# A minibinder on the loops and strands of an MmcQ/YjbR protein

The surface this minibinder covers is part greasy and part charged. Loops of the target, an MmcQ/YjbR family DNA-binding protein from Xanthomonadales, present tryptophan, tyrosine and methionine, while the neighboring strands offer lysines and exposed backbone. All structures and binding effects here are computed, and none of the binders has been made or tested.

Target sequence: MDQTTLHAWLDPLPGVSHDIKWQDDLVYMVAGKMFAVYCFQGKNHGQISFKVEETRFLELTDQPHVIPAPYMARAHWVSVLPSAAWSPAEFKKVLLHAYQLVRARLPKKTQRELGAN

Starting binder, 66 residues: RFDSYSEEDQKFVLMFIGKLEENGFTADDFRKLLKQEAISDDDLQLSFDIIDKHGLSLDQFFERIA

The binder meets this surface mainly through helix 3, helix 4 and the loop between them. A script picks the substitutions, all in the binder, and each mutant is built on the running best and compared with it.

## The aromatic patch and its edge

We begin with F48R/L58P. The binder's F48, in helix 3, rests against the target's W22, Y71 and M72 and hydrogen-bonds to W22 through its backbone. L58, in helix 4, also leans on W22 and Y71. The variant's predicted affinity drops sharply, and the model finds no convincing way to dock it. Arginine brings charge into a hydrophobic patch and proline can disrupt a helix, so either could be responsible.

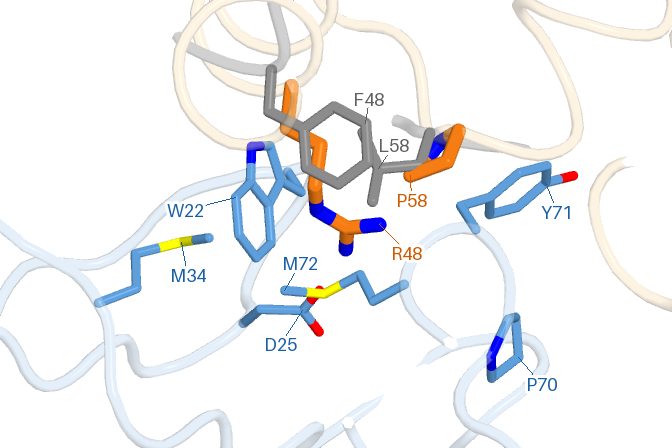
F48R/L58P near the target's W22, Y71 and M72, with old side chains in gray, new ones in orange and target residues in blue. In every panel, a dashed line is a polar contact in that particular model; the description keeps to bonds found in a majority of the models.

Next is S47A/S57T. S47 sits in helix 3 without a lasting target contact, while S57, in the loop that follows, touches the target's Q23. The verdict on this pair: probably a better binder, and it becomes the running best. A47 stays clear of the target and T57 still meets Q23. Alanine may steady the helix, but the two substitutions cannot be judged separately here.

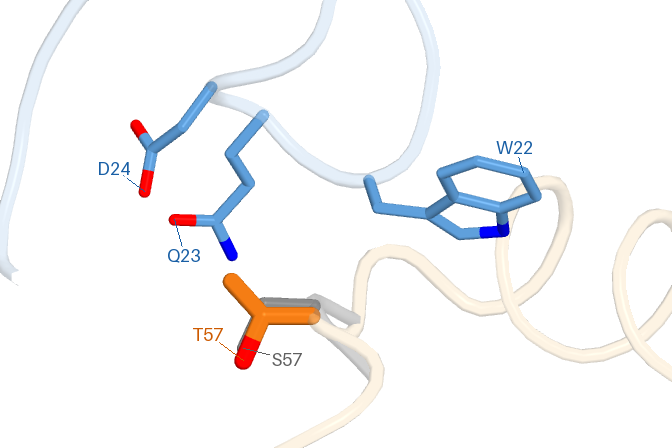
S57T beside the target's W22, Q23 and D24.

## Helix 3 against the strands

Q45S changes a helix 3 glutamine that hydrogen-bonds to the backbone of the target's G32 and M34 and lies against M34. The resulting binder is predicted to hold far more loosely than the running best. No reliable complex emerges, plausibly because serine is too short to reach that backbone.

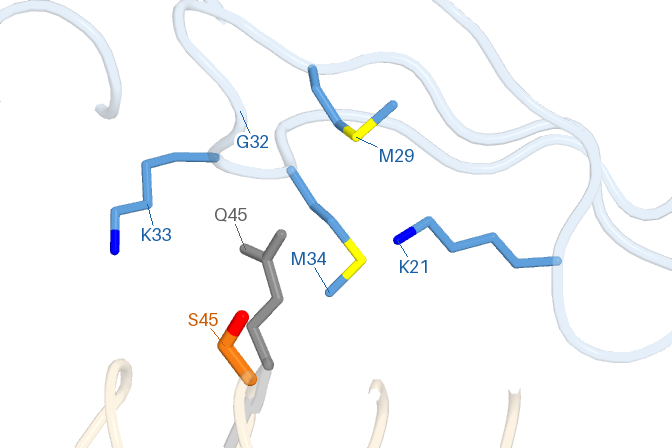
Q45S near the target's G32, K33 and M34.

Q45I replaces the same glutamine, with its bonds to G32 and M34, by a branched hydrocarbon. Once it is introduced, the binder is expected to be much weaker. Again its placement is uncertain. Isoleucine's side chain cannot hydrogen-bond, so the two results suggest that this position needs both reach and a polar tip.

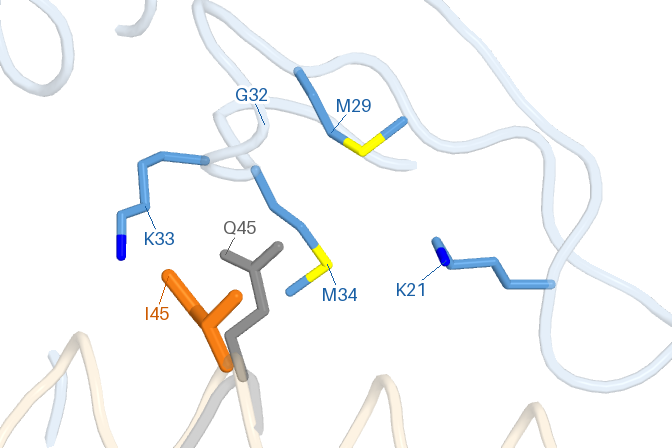
Q45I near the target's M29, G32 and M34.

## The rim and the outer helices

Q36E alters a binder loop residue that rests on the target's Y71. Computed affinity decreases, and Q36 stays. The glutamate gives up Y71 and makes a backbone hydrogen bond to the target's R74, apparently a poor exchange.

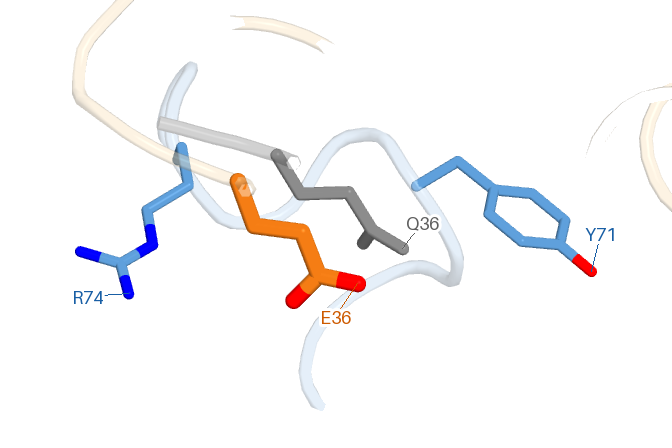
Q36E with the target's Y71 and R74.

E8K/I65Y changes helix 1 and the end of helix 4, where neither original residue keeps contact with the target. This one reads as a probable improvement, and both substitutions are carried forward. K8 and Y65 make no lasting contact either, so the interface does not explain the gain.

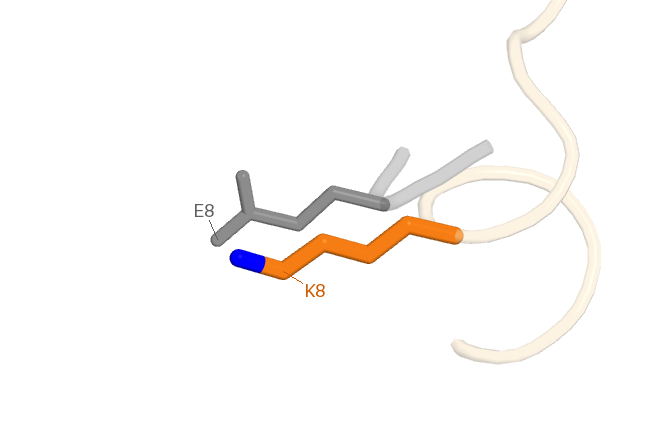
E8K, with no target residue near enough to draw.

D43A removes a helix 3 carboxylate that has no regular partner on the target. The mutant is modelled as a tighter binder and takes over as the running best. A43 also stays off the target, but the binder's F48 trades its contact with Y71 for one with M34. Alanine favors helices, and it thins out the negative charge next to the binder's D41 and D42, which may help helix 3 settle.

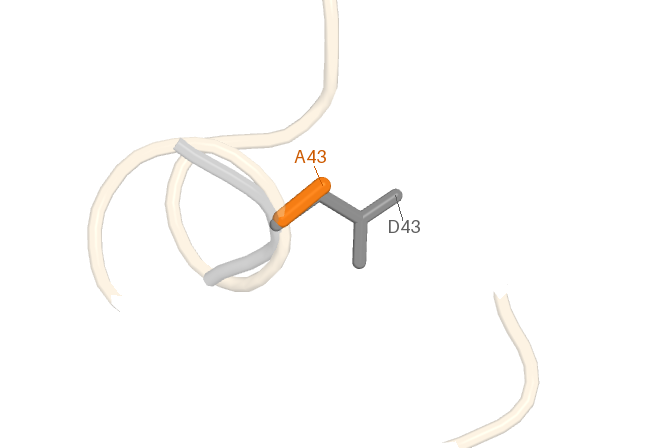
D43A, with no target residue within drawing range.

## Around the target's W22 and Q23

In D52N/L58V, the helix 3 aspartate being replaced lies against the target's K21 and W22 and hydrogen-bonds to the W22 backbone, while the leucine touches W22 and Y71. With both changes, predicted binding becomes far weaker. Yet N52 and V58 keep those partners, and the binder's L44 gains contact with the target's M72. The contacts leave the loss unexplained, though less charge near K21 or less bulk at 58 could matter.

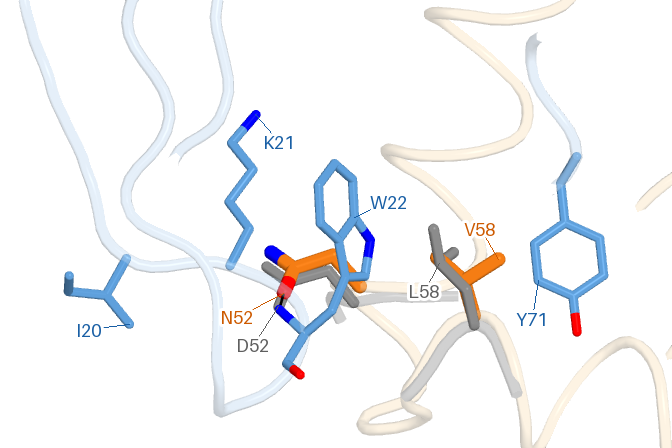
D52N/L58V among the target's I20, K21, W22 and Y71.

Q36E/T57V changes the binder loop residues that touch the target's Y71 and Q23, respectively. Modelled affinity falls steeply. E36 again switches to R74, and V57 stays on Q23. The binder's L44 picks up M72 and its D52 forms a salt bridge with K21, but its Q45 loses the bond to G32. Since Q36E was unfavorable alone, valine's share is unclear.

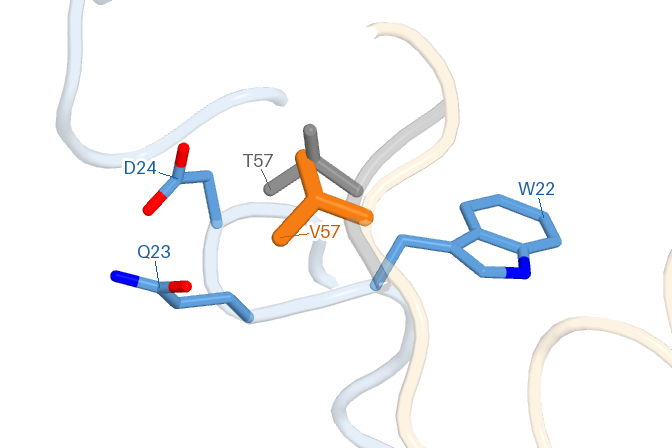
T57V next to the target's W22, Q23 and D24.

L56Y enlarges a binder loop residue that only grazes the target's W22. The call here: probably a worse binder. Tyrosine gets no better hold on W22, and contacts shift elsewhere. The binder's D41 hydrogen-bonds to the target's W77, and L44 and F48 pick up M72 and Y71. However, the salt bridges from D41 to R105 and D42 to K33 disappear, along with Q45's bond to G32. The larger ring may nudge helix 3 out of place.

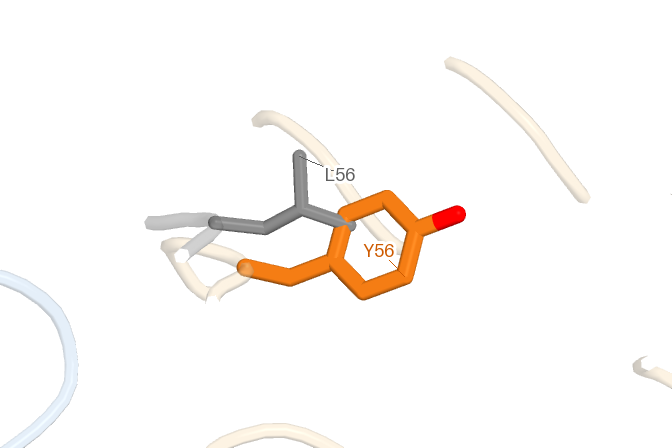
L56Y, with no target residue close enough to be shown.

## Helix 3 and helix 4 on the shared face

Q45S comes up again on the current running best, where the glutamine bonds to the target's G32 and M34 backbone and rests on K33 and M34. The prediction is a looser binder, though by less than before. S45 makes no lasting contact, the binder's F48 loses M34, and its D49 loses a salt bridge to K21. The glutamine seems to help hold its neighbors in position.

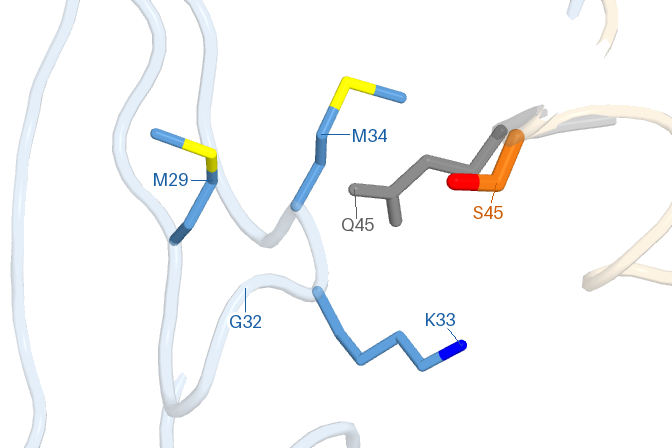
Q45S facing the target's M29, G32, K33 and M34.

A38W/L58W replaces a loop alanine that brushes the target's R74 and the leucine on W22 and Y71. With both tryptophans in, the binder is computed to be much weaker. W38 lies against the target's R74 and H76, W58 additionally reaches M72, and the binder's L44 and D52 gain links to M72 and K21. But D42 loses K33 and Q45 loses G32. The added bulk may displace these polar contacts, although neither ring is isolated as the cause.

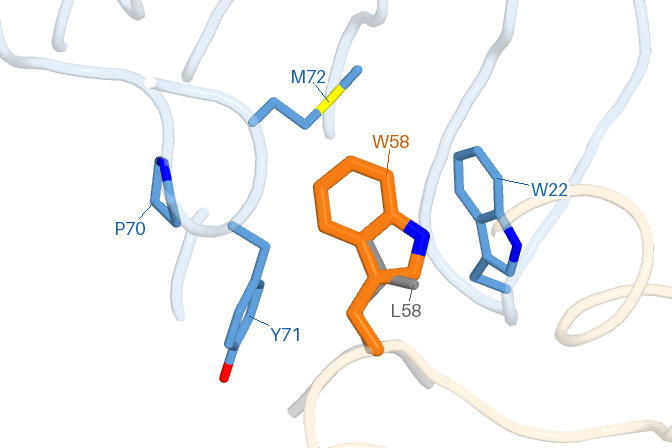
L58W among the target's W22, P70, Y71 and M72.

K8E/T57S restores two starting residues, replacing a lysine away from the interface and the threonine on the target's Q23. Predicted affinity is roughly maintained, and the running best keeps K8 and T57. E8 stays out of contact and S57 touches Q23. The binder's Q60 gains a hydrogen bond to Q23, while Q45 no longer rests on M34. This hints that the earlier gains owe more to A47 and Y65, though neither is tried alone.

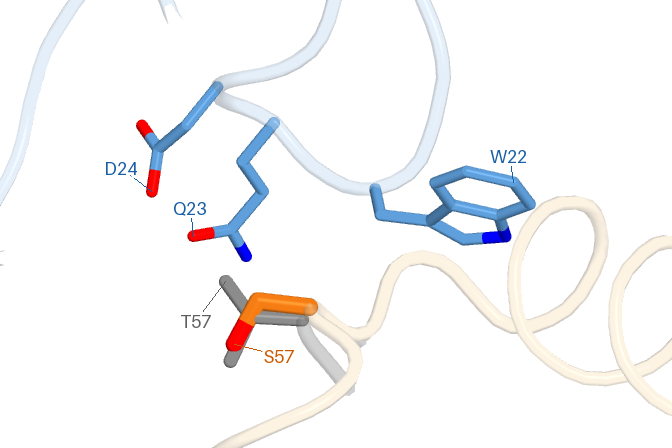
T57S alongside the target's W22, Q23 and D24.

L58F changes only the leucine that sits on the target's W22 and Y71. The assessment: probably a far worse binder. F58 touches both rings and the binder's D52 gains a salt bridge to K21, but D59 stops leaning on Y71 and Q45 loses its bond to G32. Every mutant that replaces L58 has fared poorly, which suggests that leucine's shape matters, though only this one isolates the position.

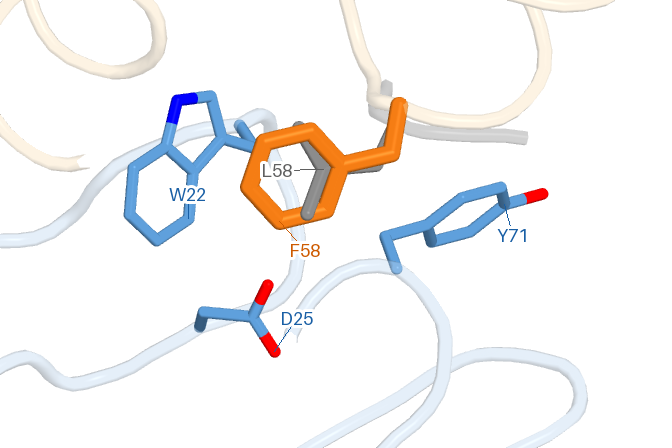
L58F near the target's W22, D25 and Y71.

## Beside the target's K21

D49E lengthens the helix 3 residue that forms a salt bridge with the target's K21. The mutant is expected to bind about as tightly as the running best, which keeps D49. E49 makes only glancing contact with K21, so this salt bridge appears dispensable, at least while the charge stays negative.

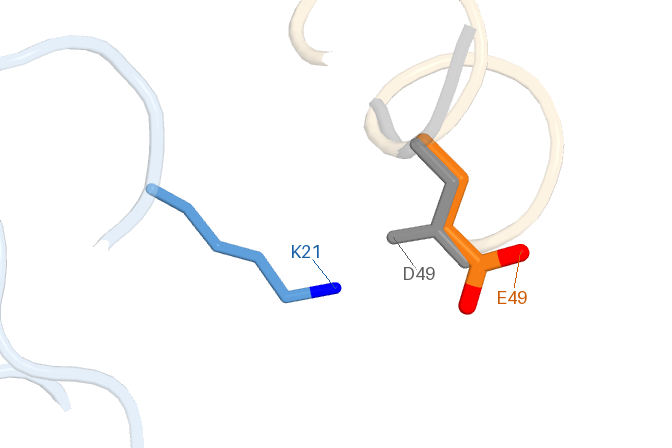
D49E with the target's K21.

F48Y/D49K changes that aspartate and the phenylalanine that contacts the target's W22, M34 and M72. Together they give a far weaker binder in the prediction. Y48 keeps those contacts, touches Y71 and hydrogen-bonds to its backbone, and the binder's L44 gains M72. K49 finds no partner, and Q45 loses G32. Repulsion between K49 and the target's K21 is plausible, but the new hydroxyl could also shift the helix.

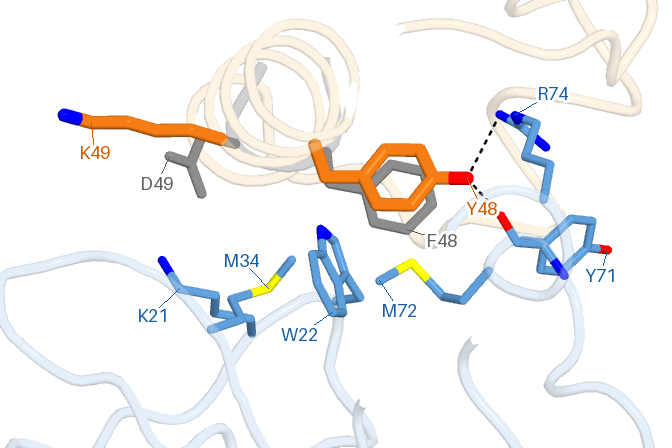
F48Y/D49K near the target's K21, W22, M34, Y71 and M72.

## What this target wants

The overall best carries E8K/D43A/S47A/S57T/I65Y. It is predicted to bind far better than the start, with a confidently modelled interface.

Final sequence: RFDSYSEKDQKFVLMFIGKLEENGFTADDFRKLLKQEAISDDALQLAFDIIDKHGLTLDQFFERYA

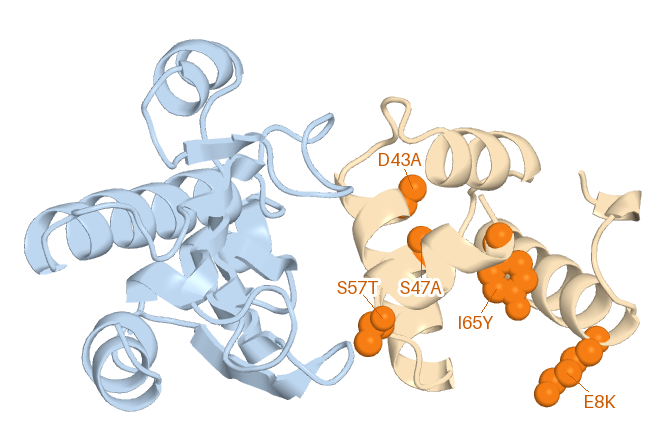
The final complex, with the target in pale blue, the binder in pale orange and side chains that differ from the start as orange spheres.

The predictions favor a hydrophobic center that fits without crowding: the binder's F48 on the target's W22, M34 and M72, and L58 on W22 and Y71. The binder's Q36, D59 and F62 also meet Y71, with glutamine preferred to glutamate at 36.

Beside that center, they favor a long, polar glutamine at binder position 45 to bond with the target's G32 and M34 backbone. Acidic binder residues face the basic rim: D41 pairs with K51 and R105, D42 with K33, and D49 with K21, although glutamate is tolerated at 49. The binder's D52 holds the W22 backbone, while G55 and a small residue at 57, serine or threonine, meet Q23.

The modelled gains come mostly from positions off the interface, including alanine in helix 3. What the predictions discourage is replacing Q45 or L58, putting a large ring at 56, or accepting extra contacts at the price of Q45's bond to the target's G32.